Student: The target is a catechol 2,3-dioxygenase-like lactoylglutathione lyase family enzyme.

Target sequence: MADDAPPRMRATSVSIGTPRPRQAAAFYAALLGWRVTADDGPGPGEPPEAGWAQVAPPRGETGLTINLEHERHFVAPVWPARPGEPLASQHLDVQVDGDLDAAVAHALACGARLADPQPQGDVRVMLDPDGHPFCLFV

Starting minibinder: DDDRPWPKARIRLRFRDREYDATVYLRAVETEDPDYAGMYRAVIRNEELDRLGVQFHIPVRLVENRLIGALVDRDGRYYPVNVRLQ

Folding the sequences together gives this model.
């Protein structure tokens, strides 16, 4: 019973498409108190905002790293979802210790925006600088 | 800013049953994450593939003169790739 396991696999990261990978990484590092572990600029022939960057949890903490990957044809997702409009099919959920209003203020100071509309109660839907939704919750 | 060089090579890349001659620029991924040790970023330069929005996904592996990984098109579709450097 206990030895009927799937093949050995390990998820290491989640990737977020962005028009500005290094600036997006700086946002998530500031938002989460995480480390920028890779900060790679444009390659030959790429626009100056291109690149790839990576953000990881503080040392000794677990979690998937966040990869920020340049999308040449990036189109911001539309929140809330509307038929025929660019969809945000995935998002981060960020748990907050205690004070949700303080967390929102911090996120805004880092460059996020508050989304509209908002769910009731213990969740705040935010938009990152590129328009990706993410949720703060208690 | 990062001034490390981008060595280049030629590839013949197959994409959706067509072949493209392209230049690829390669550079090792520089990261503190050991899961990315020995992996590369590859940037394709080809006019038609640029128009199609096709690039290598990051990362790729370079093994015995072959780039192994995936291509991503402008719609986010992934295509496995194994191509020899010329």
């Amino acid at each position: 019973m206990a030895d009927d396991a799937p093949p050995r696999m390990r998820a290491t990261s989640v990737s977020i498409g962005t028009p500005r990978p290094r600036q997006a990484a700086a946002f998530y590092a500031a938002l989460l108190g995480w480390r920028v572990t890779a900060d790679d600029g444009p390659g030959p022939g790429e626009p100056p905002e291109a690149g790839w960057a990576q953000v990881a949890p503080p040392r000794g903490e677990t979690g998937l790293t966040i990869n920020l990957e340049h999308e040449r044809h990036f189109v911001a997702p539309v929140w809330p979802a509307r038929p025929g409009e660019p969809l945000a099919s995935q998002h981060l959920d960020v748990q907050v210790d205690g004070d949700l209003d303080a967390a929102v203020a911090h996120a805004l100071a880092c460059g996020a925006r508050l989304a509209d509309p908002q769910p009731q109660g213990d969740v705040r839907v935010m938009l990152d600088p590129d328009g990706h939704p993410f949720c703060l919750f208690v | 800013d990062d001034d490390r060089p981008w060595p280049k090579a030629r590839i013949r890349l197959r994409f959706r049953d067509r072949e493209y001659d392209a230049t690829v620029y390669l550079r090792a991924v520089e990261t503190e994450d050991p899961d990315y040790a020995g992996m590369y970023r590859a940037v394709i330069r080809n006019e038609e593939l640029d128009r199609l929005g096709v690039q290598f996904h990051i990362p790729v592996r370079l093994v015995e003169n072959r780039l192994i990984g995936a291509l991503v098109d402008r719609d986010g579709r992934y295509y496995p790739v194994n191509v020899r450097l010329q």

Tutor: All structures and binding effects here are predicted, and none is measured.

Student: The first mutant has D35Q and R74M. Binder D35 forms a salt bridge with target R10 and rests on T12, while binder R74 lies against target H73. True or false: these mutations cost some binding.

Tutor: False; predicted binding holds, and the starting design stays the parent. Q35 gives up the salt bridge but hydrogen-bonds to target T12, and M74 still meets H73. Neither charge seems essential when a long side chain keeps the contact.

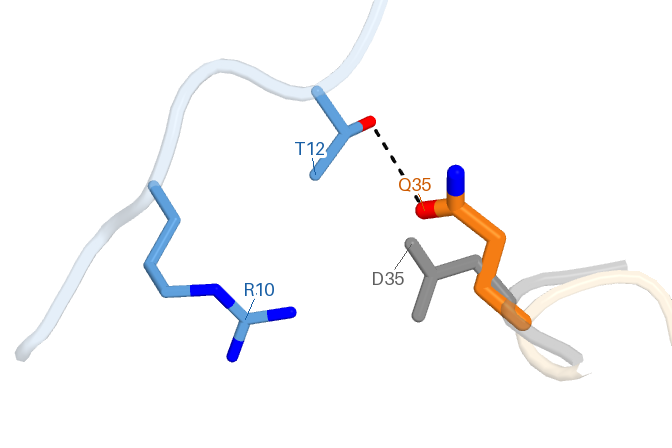
D35Q beside target R10 and T12, with the old side chain gray, the new one orange and target residues blue. In every panel, a dashed line is a polar contact in that particular model; the text counts only contacts that most of the models share.

Student: How does V29L with I58Q and V72K compare with the parent? Binder V29 and I58 both touch target W52, and binder V72 has no steady contact.

Tutor: It is predicted to outperform the parent by far, and replaces it. L29 and Q58 stay against target W52, and Q58 adds a hydrogen bond to it involving backbone. K72 forms a salt bridge with target E71. Leucine's longer reach may suit the flat tryptophan ring, but no single mutation can take the credit.

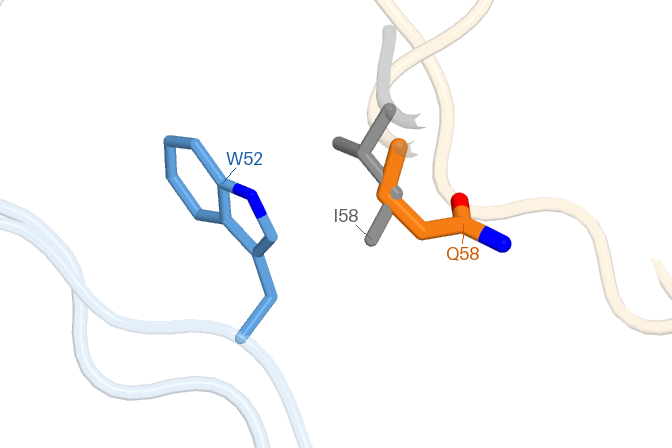
I58Q next to target W52.

Student: Binder D1 grazes target R22, L29 touches target W52, and R45 rests on target G45. True or false: with D1E, L29R and R45S, binding is weaker.

Tutor: True, it is predicted to be far weaker. E1 and S45 make no steady contact, and R29 leaves target W52 and only brushes A38. Binder R4 and R27 also lose their salt bridges to target D40. A charge may fit poorly where leucine covered the ring, though shortening R45 could matter too.

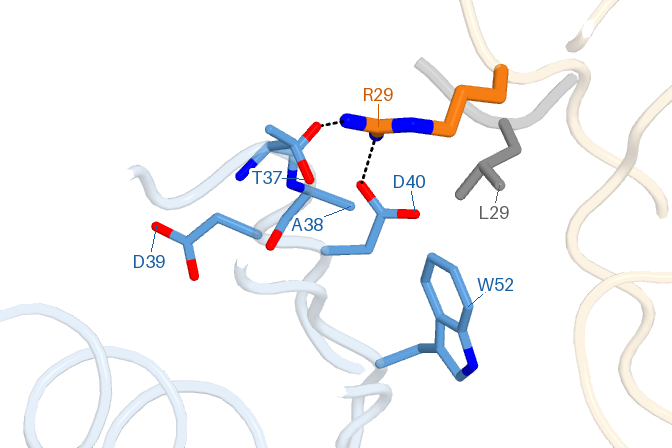
L29R among target T37, A38, D39, D40 and W52.

Student: Is D1E alone, at the residue grazing target R22, an improvement?

Tutor: No, the prediction is roughly equal, so the parent stays. E1 has no steady partner. That points to L29R, R45S or both as the cause of the previous loss.

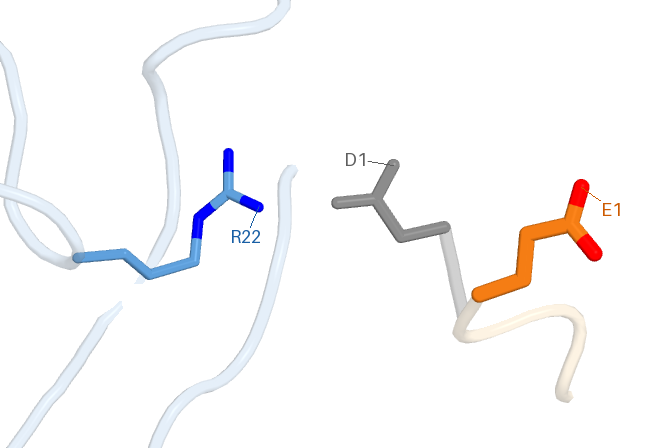
D1E near target R22.

Student: Binder D2 sits near the like charge of target D40, and binder D35 contacts target R10 and T12. Claim: the D2K, D35S mutant and the parent bind about equally.

Tutor: False; the mutant is predicted to bind worse. Neither new residue finds a steady partner, and binder Y36 loses its hydrogen bond to target T12. Serine may be too short where glutamine could still reach, but D2K may share the blame.

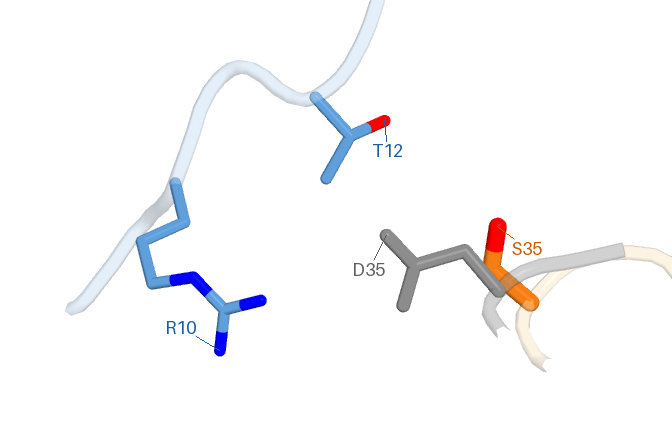
D35S beside target R10 and T12.

Student: Binder W6 lies on target G43 and P44. True or false: W6Q costs binding.

Tutor: True, the predicted loss is large, and the binder has no reliable placement on the target. Glycine and proline offer an exposed surface that suits a broad aromatic ring, and flexible, polar glutamine probably cannot cover it.

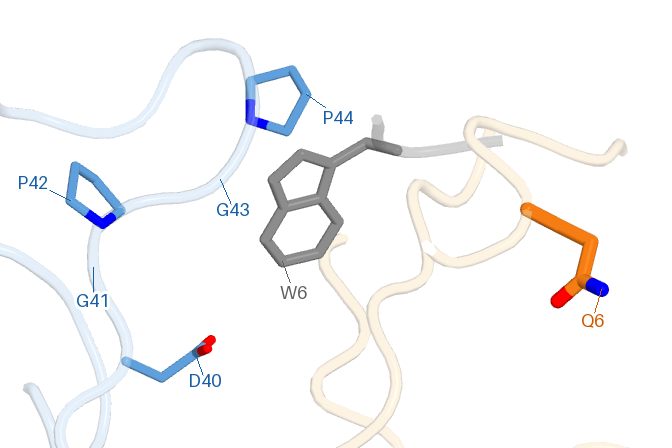
W6Q overlaid on the parent's pose, beside the target loop from D40 to P44.

Student: Binder R27 forms a salt bridge with target D40, and L29 touches target W52. How does R27F with L29K compare?

Tutor: It falls far short in the prediction, with no dependable binding arrangement. It removes a positive partner for target D40 and puts a charge beside W52, and either could be responsible.

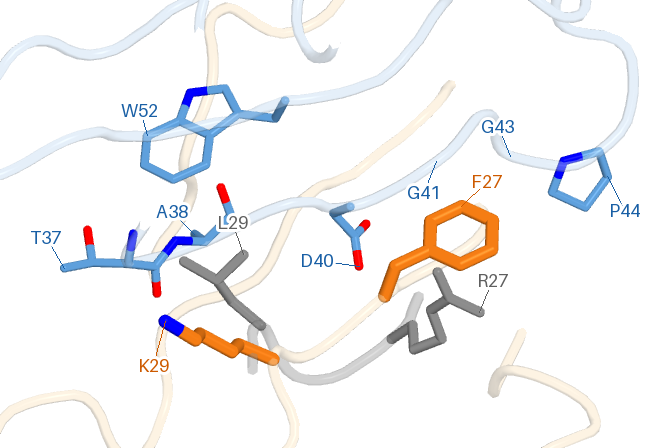
L29K and R27F overlaid on the parent's pose, with target residues including D40 and W52.

Student: True or false: with only R27L, at that salt bridge to target D40, binding is weaker.

Tutor: True, it is predicted to be far weaker, again without a trustworthy placement. Changing R27 is therefore enough by itself, probably because a nonpolar side chain cannot pair with the target's carboxylate.

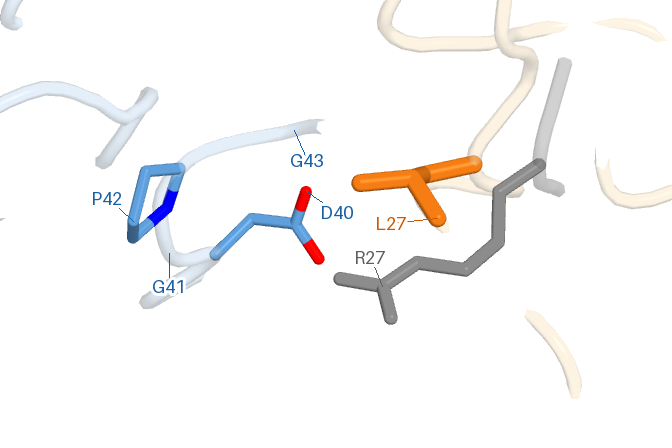
R27L overlaid on the parent's pose, near target D40, G41, P42 and G43.

Student: Binder D33 touches target Q54 and hydrogen-bonds to it. Is D33N an improvement?

Tutor: No, it is predicted to be about equal and is not kept. N33 makes the same contacts. Target Q54 is neutral, so shape and hydrogen bonding seem to matter more here than charge.

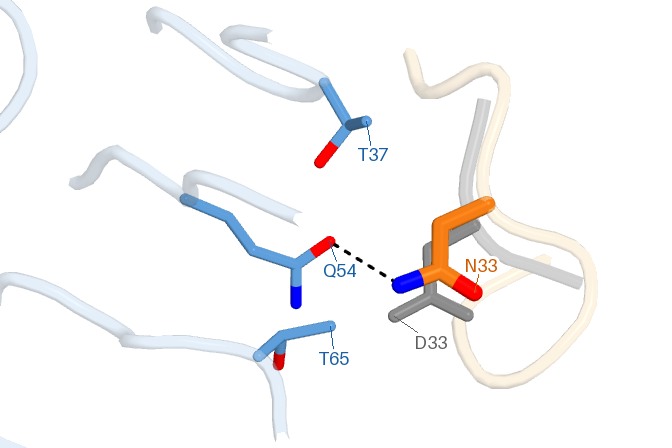
D33N with target T37, Q54 and T65.

Student: Binder F15, in the first strand, has no steady target contact. Claim: the F15L mutant and the parent bind about equally.

Tutor: False; it is predicted to bind better and becomes the parent. L15 makes no contact either, but binder Q55 gains hydrogen bonds to target H70 and the backbone of R72, and binder K72 bonds to the H70 backbone. Binder H57 loses its hydrogen bond to target E69. The smaller side chain may let the fold settle differently, an indirect effect at most.

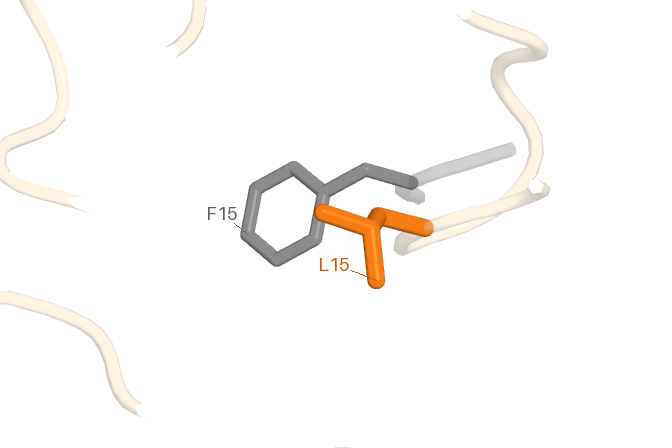
F15L, with no target residue close enough to draw.

Student: Binder K72 now has salt bridges to target E69 and E71, plus that bond to H70. True or false: K72N costs binding.

Tutor: False; predicted binding is retained, and the parent keeps K72. N72 has no steady contact, so the lysine's interactions appear dispensable. Exposed salt bridges often add little, since water satisfies the charges nearly as well.

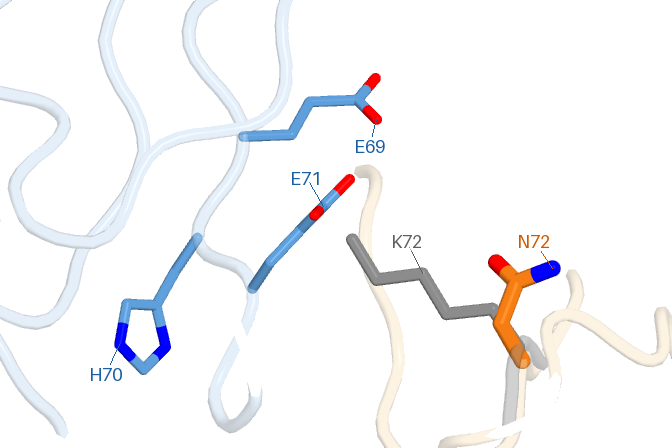
K72N near target E69, H70 and E71.

Student: How does P7T with R84E compare? Neither binder position has a steady target contact.

Tutor: It is predicted to outperform the parent, and both mutations are carried forward. Neither new residue engages the target. Binder R74 gains a hydrogen bond to target H73, while binder K72 loses its bridge to target E71. These contacts do not clearly explain the gain.

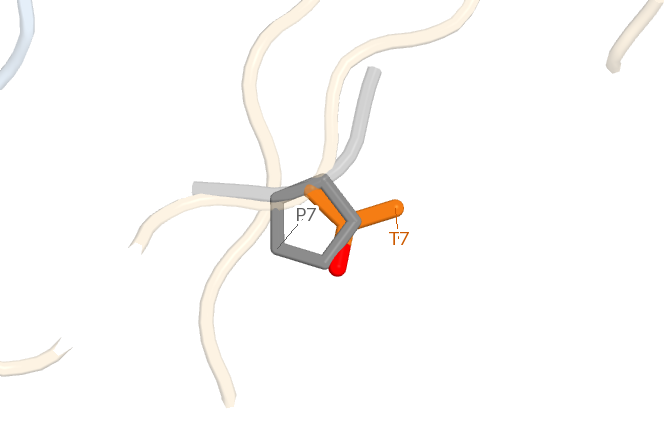
P7T, with no target residue in range.

Student: Binder Y40, in the third strand, also lacks a steady contact. True or false: with Y40W, binding is weaker.

Tutor: True, far weaker in the prediction. W40 makes no contact, yet binder Q55 loses its hydrogen bonds to target H70 and R72, and Q58 loses its backbone bond to target E69. The larger ring may crowd the fold and displace that binder loop.

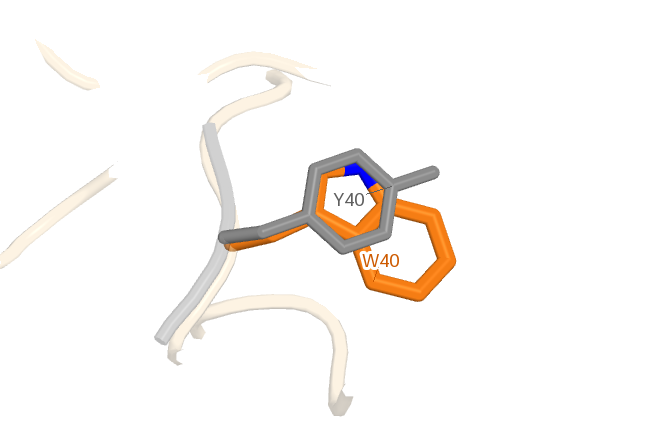
Y40W, with no target residue near enough to show.

Student: Is V63P with N65G an improvement? Binder V63 is in a strand and N65 in a loop, neither steadily touching the target.

Tutor: No, it is a predicted step backward. The new residues make no contact, but binder Y36 loses hydrogen bonds to target T12 and S13. Proline lacks the backbone NH used in strand pairing, and glycine adds flexibility, so either might unsettle the fold.

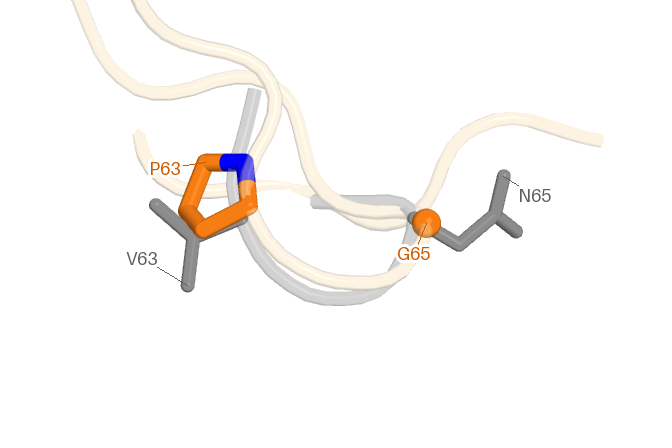
V63P and N65G, with no target residue in range.

Student: Binder R12 and Y79 sit in strands and D17 in a loop, all without steady target contacts. Claim: the R12T, D17G, Y79H mutant and the parent bind about equally.

Tutor: False; it is predicted to bind worse. None of the new residues engages the target. Binder K72 trades target E69 for E71 and loses H70, while binder D50 gains a salt bridge to target R72. This reshuffling leaves the cause unclear.

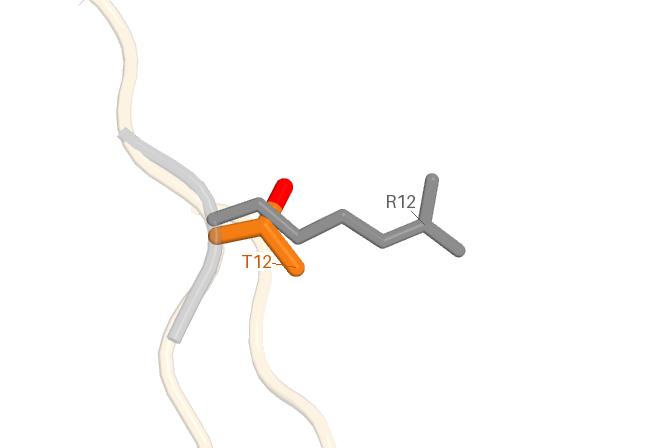
R12T, with no target residue close enough to draw.

Student: Binder R27 pairs with target D40, V43 touches target E46, and P59 rests on target W52. True or false: R27E, V43I and P59K together cost binding.

Tutor: True, the predicted loss is large, and no credible placement emerges. E27 would face the like charge of target D40. Given R27L, losing the arginine could suffice, so this says little about the other mutations.

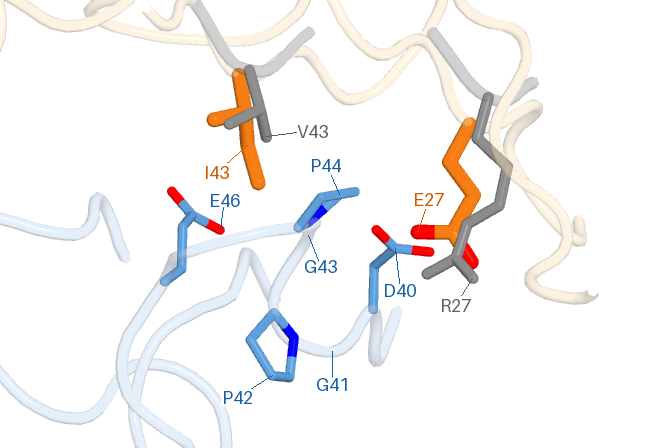
V43I and R27E overlaid on the parent's pose, near target D40 to P44 and E46.

Student: How does R14P with M39L compare? Binder R14 is in the first strand and M39 in a loop, neither with a steady contact.

Tutor: It is predicted to fall far short. Neither new residue engages the target, and although binder H57 no longer rests on target E69, other contacts appear. Proline may disrupt the strand, but M39L is not tested separately.

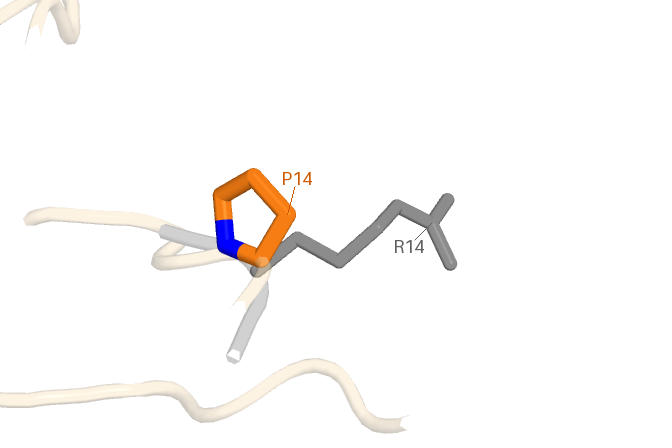
R14P, with no target residue near enough to show.

Student: Binder R16, in a loop, and V63, in a strand, have no steady contacts. True or false: with R16E and V63P, binding is weaker.

Tutor: True, it is predicted to be weaker. Both positions remain without contacts, while binder Y36 and R74 lose hydrogen bonds to target T12 and H73, respectively. Both mutants carrying V63P do worse, which makes the proline a suspect, though it is never tried alone.

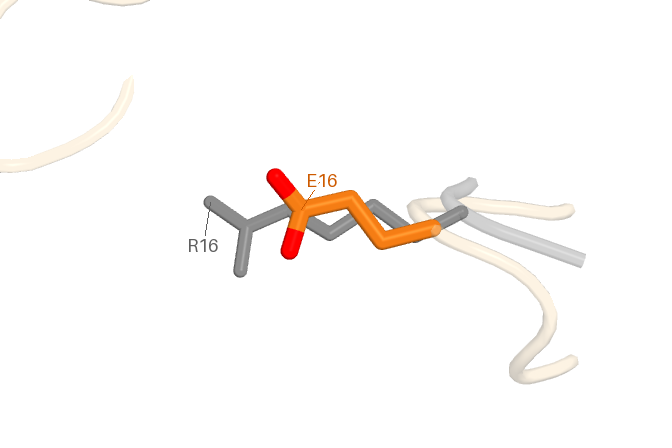
R16E, with no target residue in range.

Student: Binder E32 has salt bridges to target R35 and R59, and touches T37, pairing with its backbone. Binder Q58 touches target W52 and has a backbone bond to E69. Is E32R with Q58G an improvement?

Tutor: No, it is a large predicted step backward. R32 keeps the contacts with target T37 but loses the salt bridges, and G58 only skims target W52 and E69. Charge repulsion and lost cover for the tryptophan are both plausible causes.

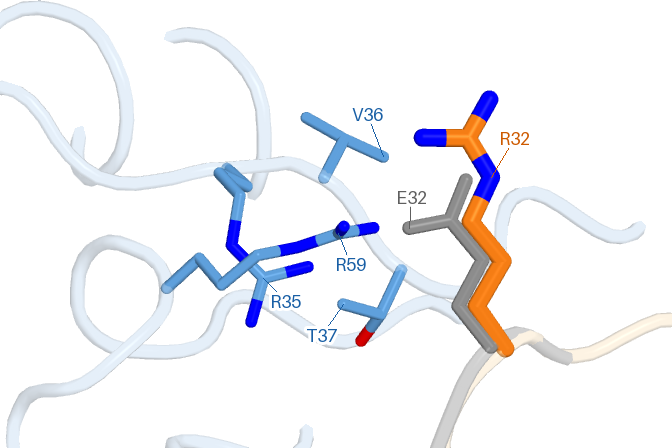
E32R with target R35, V36, T37 and R59.

Student: Which design is best overall?

Tutor: The one with P7T, F15L, V29L, I58Q, V72K and R84E. It is predicted to bind far better than the start, with a confidently modelled interface.

Final sequence: DDDRPWTKARIRLRLRDREYDATVYLRALETEDPDYAGMYRAVIRNEELDRLGVQFHQPVRLVENRLIGALKDRDGRYYPVNVELQ

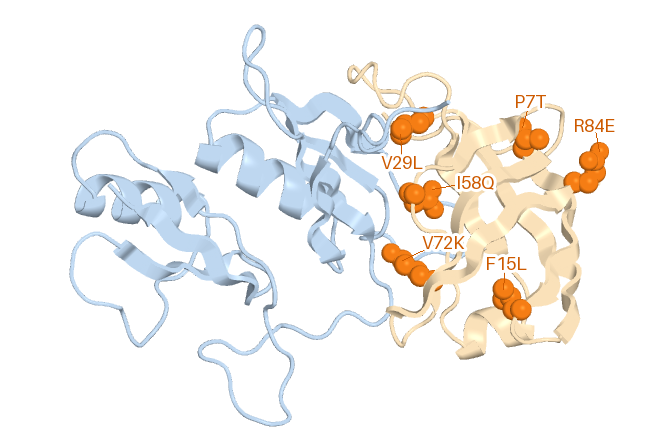
The final complex, with the target pale blue, the binder pale orange and side chains that differ from the start as orange spheres.

Student: What does this target want from a binder?

Tutor: The predictions most clearly favor a broad aromatic at binder position 6, over target G43 and P44, and arginine at 27, facing target D40. Binder R41 also pairs with target D40 and E46, but is untested.

From combined mutations, they less certainly favor uncharged side chains against target W52, as binder L29, Q58 and P59 provide, and an acid at binder 32 for target R35 and R59. Binder 33, 35 and 36 supply hydrogen bonds or salt bridges, and Q55 and H57 reach target H70 and E69. Neutral replacements are tolerated at binder 33, 35, 72 and 74.

They argue against changing binder W6 or R27 and enlarging Y40, and more tentatively against a positive charge at 29 or 32 and proline in the strands. Positions without target contacts deserve care too, since they shift predicted binding in both directions.